The target was a YopX protein domain-containing protein, or possibly a single domain of it, and the binder was a 66-residue minibinder.

Target sequence: MIPKFRYWSNALQKVADVIAINFIKNEVTILPESTGYIVPLNEEYLMQSTGLFDKNGTEIFEGDIIKMRFPMDRRFIGRFKVIKDPVSPRIGLLDESLTTEVYDLYNYMPDYYEVAGNVFEEVVG

Starting binder sequence: MPKFKSVKDFLEFLKGQYFRLIAAKTFEEAKEIVKRLVSDEIEAMVVIDSDNNNYYVAFRRKEDEQ

A model of the two together, with the target as the first chain:
């Protein structure tokens, strides 16, 4: 898996592509438009690509919100967040108060799920 | 920061700031190179060219920063 990264810019209120990481200074360089910005690295805002694509061909990143049927009860469609995981592209229910179960996206065909937003951005409901 | 249209433009900017580049095939390889280069006199970072699946380590002597 070749990692690609996106970063949530609190200052710009937008998700931006990452073009450099300085692990020593703990800084990230982002390119939201045609101007680069260096910001302090907050790992909570750093989102790695899963290498997977949804049914519409949209690339899936950590922090994305996925619409799919509940694995435990396929009668219902839920909203799930893509969890930061160094091993596998895992998802958990967006409202963790209902369950803390985690599922592996590799267990489902792409037509089973669709990107619906990102945890940092507004989700059109 | 100056405006960039691409990671290539960013890399040319870094060269103008006295950075030298080492190509790496993976992100983990680039991180390892940074670890070996960094010292009290040398700074380094990983540059990510996601569109081409390329990685670079950009490094320079700290005294070259103006």
């Amino acid at each position: 898996m070749i990692p690609k990264f996106r970063y949530w810019s609190n200052a710009l209120q937008k998700v931006a592509d990452v073009i450099a990481i300085n692990f020593i200074k703990n800084e990230v360089t982002i390119l939201p438009e045609s101007t680069g910005y260096i910001v302090p690295l907050n790992e909570e805002y750093l989102m790695q690509s899963t290498g997977l694509f949804d049914k519409n061909g949209t690339e899936i990143f950590e922090g994305d919100i996925i619409k799919m049927r509940f694995p435990m009860d396929r009668r219902f469609i839920g909203r799930f967040k893509v969890i930061k995981d160094p091993v596998s592209p895992r998802i958990g229910l967006l409202d963790e108060s209902l369950t803390t179960e985690v599922y592996d996206l590799y267990n489902y065909m792409p037509d089973y799920y669709e990107v619906a937003g990102n945890v940092f951005e507004e989700v059109v409901g | 920061m100056p405006k960039f249209k691409s990671v290539k433009d960013f890399l040319e900017f870094l060269k103008g700031q006295y950075f030298r580049l080492i190509a790496a095939k993976t992100f983990e390889e680039a991180k390892e190179i940074v670890k070996r280069l960094v010292s009290d006199e040398i700074e380094a970072m990983v540059v990510i060219d996601s569109d081409n699946n390329n990685y670079y380590v950009a490094f320079r002597r700290k005294e070259d920063e103006q």

The site centred on the target strand containing I19 to N22, flanked by F5, P3 and K4, the F23 to K25 loop, T29 and the loop around G36. The binder's second strand paired with this strand, while its helices and N-terminal loop covered neighbouring surfaces. All structures and outcomes described here came from computation, and no affinity was measured. Each mutant was built on the running best, initially the starting design, and compared with it.

## Mutant 1: the N-terminal loop and position 43

The mutations were P2->E, K3->A and E43->L. Binder P2 had grazed target T35 and G36, K3 had rested against target T35, and E43 had formed a salt bridge with target K25. The mutant underperformed in silico and was dropped. It could not be placed reliably on the target. Leucine cannot form the salt bridge, a plausible cost, but the loop mutations may also have contributed.

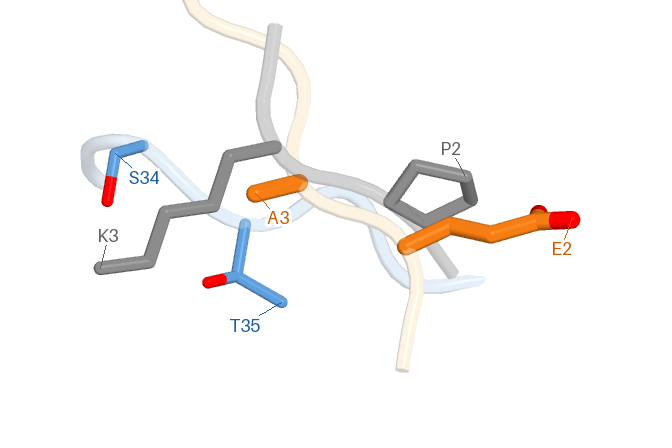
Binder K3->A and P2->E near target S34 and T35, with old side chains in gray, new ones in orange and target residues in blue. Throughout, dashed lines are the polar contacts of just the one model drawn; a bond that most other predictions lack is treated as absent in the text.

## Mutant 2: position 46

V46->M altered a second-strand residue that shared a backbone hydrogen bond with target I21 and lay against target F23. It scored below the running best, with no dependable binding geometry. Valine branches at its beta carbon, which favours strands, and flexible methionine may have supported the pairing less well.

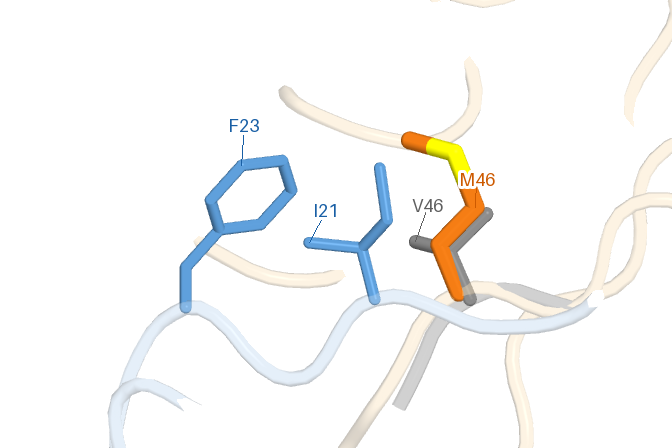
Binder V46->M beside target I21 and F23.

## Mutant 3: position 65

E65->L replaced a tail residue that only brushed target K25. The prediction was essentially unchanged, and the starting design was retained. Leucine found no lasting contact, suggesting that this position contributed little at this stage.

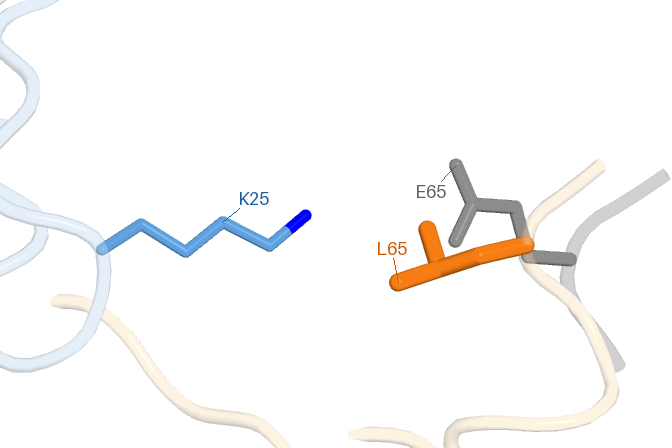
Binder E65->L near target K25.

## Mutant 4: both helices and the tail

F10->Y, F27->G and E65->W were combined. Binder F10, in the first helix, had covered target I19, A20 and T29. F27, in the second, had met target P3, F5, I21 and F23, while E65 had skimmed target K25. The mutant came out behind in the prediction, and its placement was uncertain. Glycine removed a large hydrophobic side chain and tends to destabilise helices, making F27->G a likely cause, although it was not tested alone.

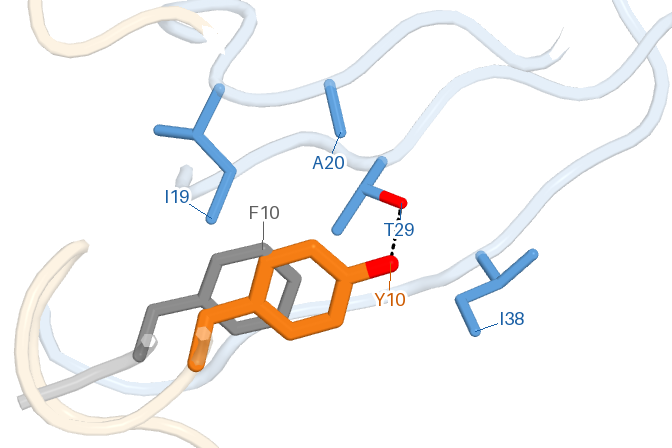
Binder F10->Y beside target I19, A20, T29 and I38.

## Mutant 5: along the second strand

This mutant carried E43->D, A44->Q and I48->M. Binder E43 had paired with target K25, and A44 had lightly touched target N22. I48 had lain against target F5 and I21, with a backbone hydrogen bond to target I19.

The mutant scored about level with the running best and was not adopted. D43 kept the salt bridge, Q44 made a backbone hydrogen bond to target N22 and reached target I24, and M48 kept isoleucine's contacts while adding target A20. Preserving the charge at 43 and the bulk at 48 apparently sufficed, while the extra contacts brought no net gain.

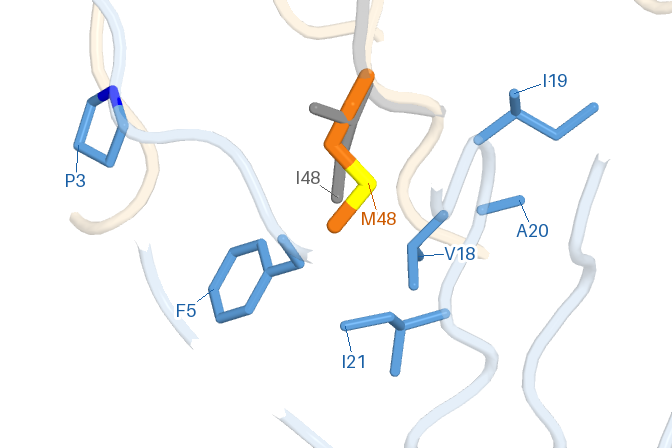
Binder I48->M among target F5, I19, A20 and I21.

## Mutant 6: position 48

I48->A shortened the side chain that met target F5 and I21, on the residue hydrogen-bonded to the backbone of target I19. The mutant underperformed by a wide margin in silico and had no reliable docked arrangement. Since methionine had been tolerated in mutant 5, alanine probably left too much of this hydrophobic patch unfilled.

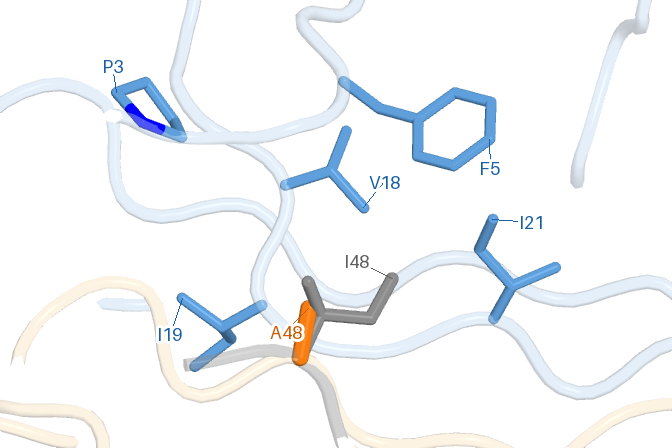
Binder I48->A near target F5, I19 and I21.

## Mutant 7: positions 1 and 4

M1->L and F4->V both fell in the N-terminal loop. Binder M1 had rested on target I38, while F4 had lain against target G36 and shared a backbone hydrogen bond with target S34.

The mutant came out far ahead in the prediction and became the running best. L1 contacted target G36 and I38, and both L1 and V4 hydrogen-bonded to target G36, backbone to backbone. The smaller valine may have let the two loops fit together better, but this comparison did not separate the mutations.

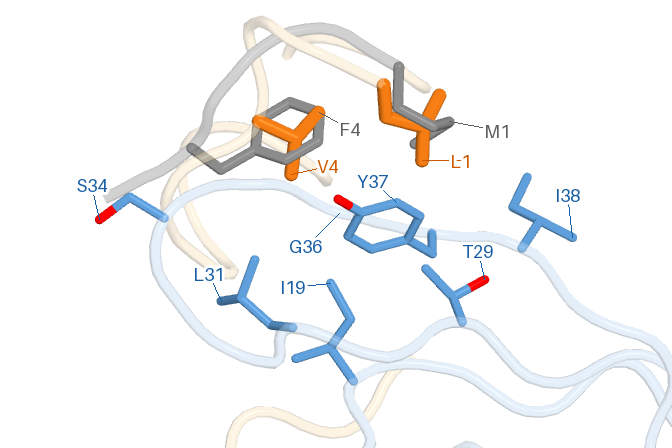
Binder F4->V and M1->L near target S34, G36, Y37 and I38.

## Mutant 8: positions 1 and 4

L1->S and V4->F changed the residues bonded to the backbone of target G36, of which L1 also leaned on target G36 and I38. The mutant scored below the running best. S1 merely grazed target I38, while F4 kept the hydrogen bond and spread over target T29, G36 and I38. Binder K5 lost target S34, and binder F27 lost target P3. Either serine's small, polar side chain or phenylalanine's bulk could have unsettled the loop.

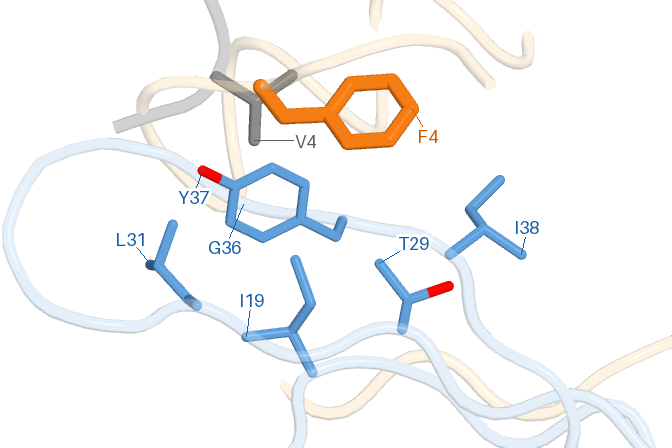
Binder V4->F beside target T29, G36 and I38.

## Mutant 9: positions 1, 31 and 46

The mutations were L1->M, K31->E and V46->I. Binder L1 had engaged target G36 and I38. K31, in the second helix, and V46 had both touched target F23, with V46 also bonded to the backbone of target I21.

This combination underperformed in silico and was discarded. M1 contacted target T29, G36 and I38 but lacked leucine's hydrogen bond, and binder K5 lost target S34. I46 kept its backbone bond, yet neither it nor E31 held target F23. Uncovering that ring or loosening the N-terminus could each have been responsible.

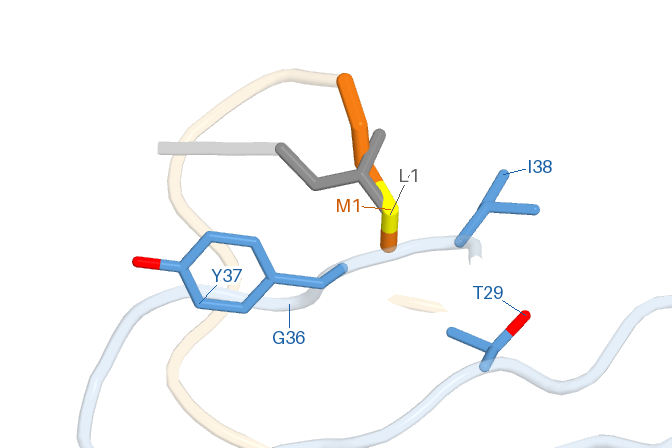
Binder L1->M near target T29, G36 and I38.

## Mutant 10: positions 3, 45 and 46

K3->R, M45->L and V46->I were made together. Binder K3 by now had no persistent target contact, M45 lay against target N22, and V46 engaged target I21 and F23. The mutant outperformed the running best in silico and replaced it.

R3 remained free, L45 and I46 kept their predecessors' contacts, and binder F27 lost target P3, so the contacts did not explain the gain. Isoleucine retained the beta branching that methionine lacked and here stayed on target F23, suggesting that it was not by itself the problem in mutant 9.

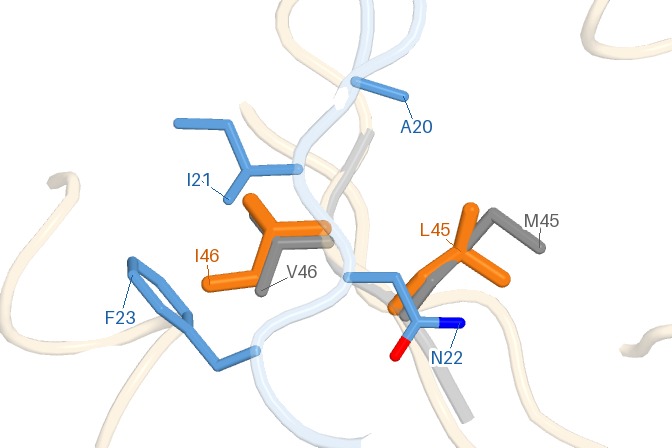
Binder V46->I and M45->L along target A20, I21, N22 and F23.

## Mutant 11: position 21

L21->I changed a residue in the binder's first strand that had no lasting contact with the target. It scored above the running best and was carried forward.

The new isoleucine also stayed off the target, but contacts shifted elsewhere. Binder S50 gained a hydrogen bond to the backbone of target P3, D51 formed a salt bridge with target K4, and F27 exchanged target I21 for P3. The effect was presumably indirect, with a strand-favouring residue adjusting how the binder presented its interface.

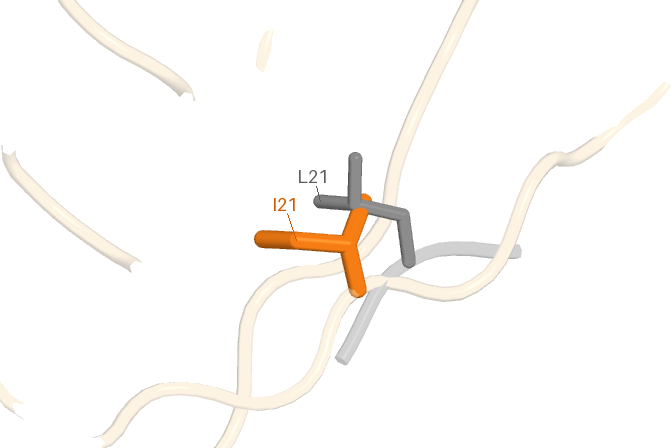
Binder L21->I, with no target residue close enough to be drawn.

## Mutant 12: position 4

V4->F was made alone, at the residue hydrogen-bonded to the backbone of target G36. It came out far behind in the prediction.

F4 kept that bond and touched target T29, G36, Y37 and I38, while binder R3 gained target T35 and binder N53 and Y55 gained target I2. However, binder K5 lost target S34, K31 lost target F23, and S50 lost its bond to target P3. The ring probably shifted the binder out of its favoured seating, which suggested that F4->V had contributed to the gain in mutant 7.

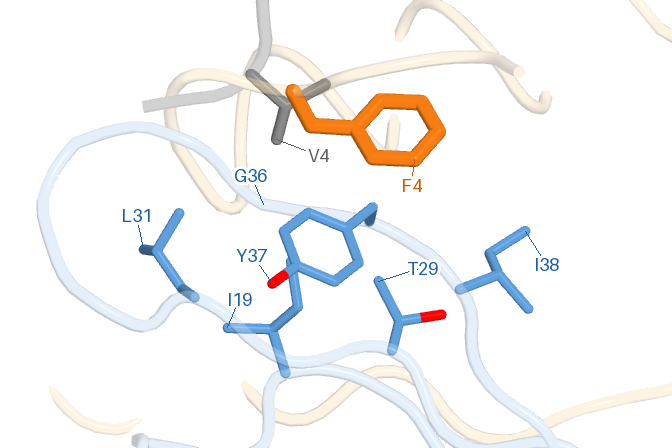
Binder V4->F among target T29, G36, Y37 and I38.

## Mutant 13: positions 50 and 53

S50->T was paired with N53->D. Binder S50, in a loop, had hydrogen-bonded to the backbone of target P3 and rested on target K4, whereas N53, in the third strand, had no stable contact.

The mutant scored far below the running best. T50 stayed against target K4 but lost the hydrogen bond, and the salt bridge from binder D51 to target K4 disappeared. D53 touched target I2, and binder Y55 swapped packing on target P3 for a bond to its backbone. Threonine's extra methyl group or the added negative charge may have disturbed the loop.

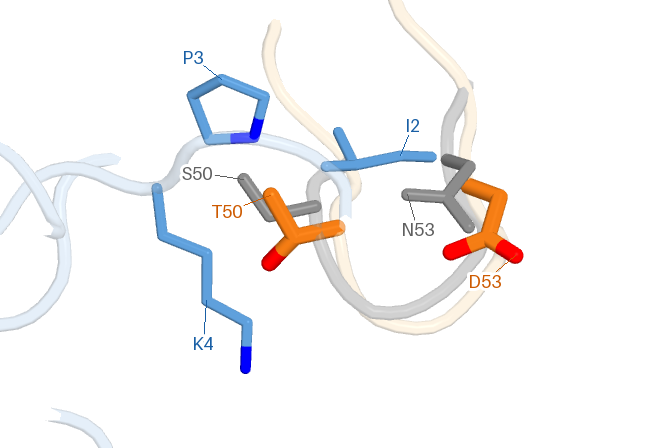
Binder S50->T and N53->D near target I2, P3 and K4.

## Mutant 14: position 54

N54->Q lengthened a third-strand side chain that had no regular contact with the target. The mutant tied approximately with the running best in silico and was not kept. Glutamine likewise stayed clear, as might be expected of a conservative change outside the interface.

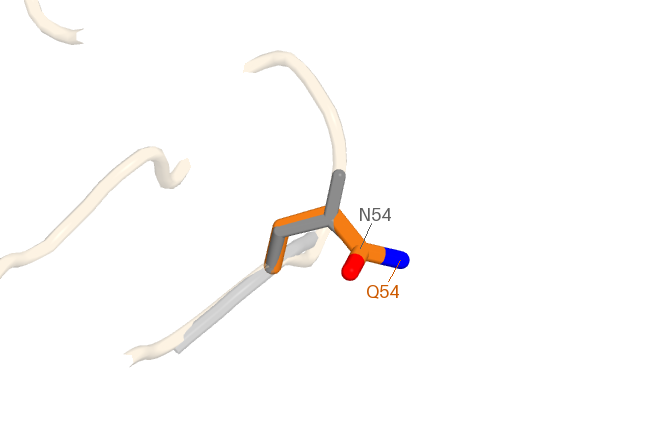
Binder N54->Q, with no target residue near enough to be shown.

## Mutant 15: positions 50 and 54

S50->T and N54->Q combined a mutation at the serine contacting target P3 and K4 with one at an unengaged asparagine. The mutant came out behind in the prediction.

T50 again lost the bond to target P3, and binder D51 lost its salt bridge. Binder N53, Y55 and, faintly, Q54 reached target I2, and Y55 bonded to the backbone of target P3, without making up the deficit. Because N54->Q alone had been neutral, threonine was the probable cause.

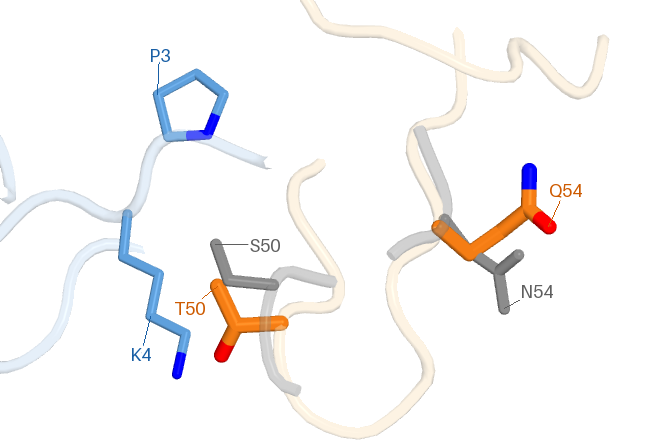
Binder S50->T and N54->Q near target P3 and K4.

## Mutant 16: positions 4 and 53

V4->F was combined with N53->D. Binder V4 had been bonded to the backbone of target G36, while N53 had no steady partner. The mutant underperformed heavily in silico.

F4 kept the bond and covered target T29, G36 and I38, and D53 grazed target I2. Binder R3 and I48 gained packing on target T35 and I19, respectively, but binder K5 lost target S34, S50 its hydrogen bond and D51 its salt bridge. V4->F alone had caused a large drop, so the role of N53->D remained unresolved.

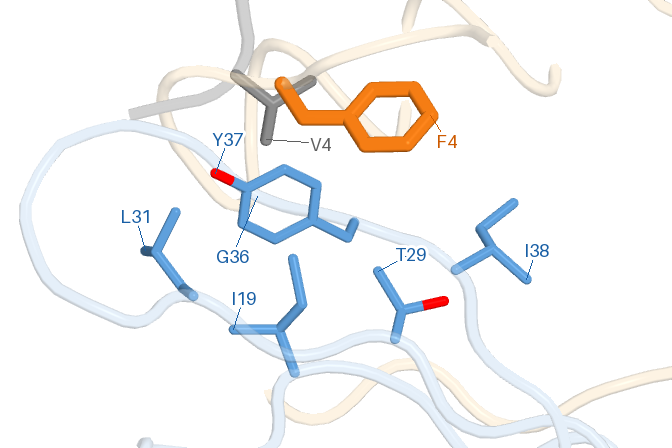
Binder V4->F next to target T29, G36 and I38.

## The resulting design and the target's preferences

The best design overall was mutant 11, carrying M1->L, K3->R, F4->V, L21->I, M45->L and V46->I. It scored far above the starting design, and its interface was predicted with confidence.

Final binder sequence: LPRVKSVKDFLEFLKGQYFRIIAAKTFEEAKEIVKRLVSDEIEALIVIDSDNNNYYVAFRRKEDEQ

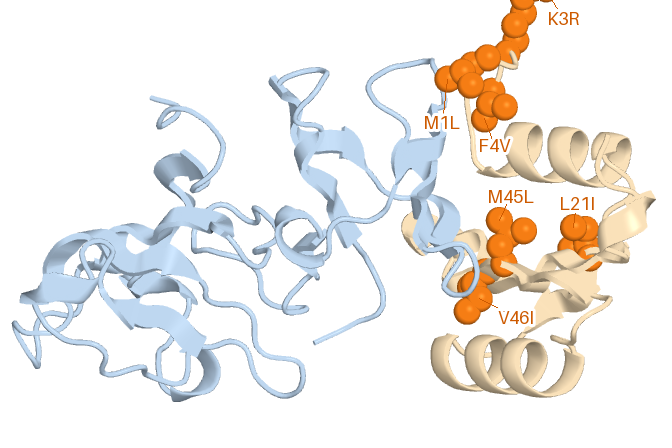
The final complex, with the target in pale blue, the binder in pale orange and side chains that differ from the start as orange spheres.

The predictions favoured a binder strand paired with target I19 and I21, with a beta-branched residue at binder position 46 against target F23 and a bulky hydrophobic one at 48 over target F5 and I21. Binder F10 and F27 covered the hydrophobic surfaces on either side, and K31 also lay on target F23, although none of these was varied alone.

At the edges, the favoured arrangement placed leucine at binder position 1 and compact valine at 4 beside target G36, serine at 50 bonded to target P3, and acidic residues at 43 and 51 opposite target K25 and K4. Isoleucine was preferred to leucine at binder position 21, away from the interface.

The predictions argued against phenylalanine at binder position 4, methionine at 46, alanine at 48 and, probably, threonine at 50. More tentatively, they discouraged stripping the ring from 27 or the charge from 43. Added contacts were no guarantee of tighter predicted binding, particularly when existing ones were lost in exchange.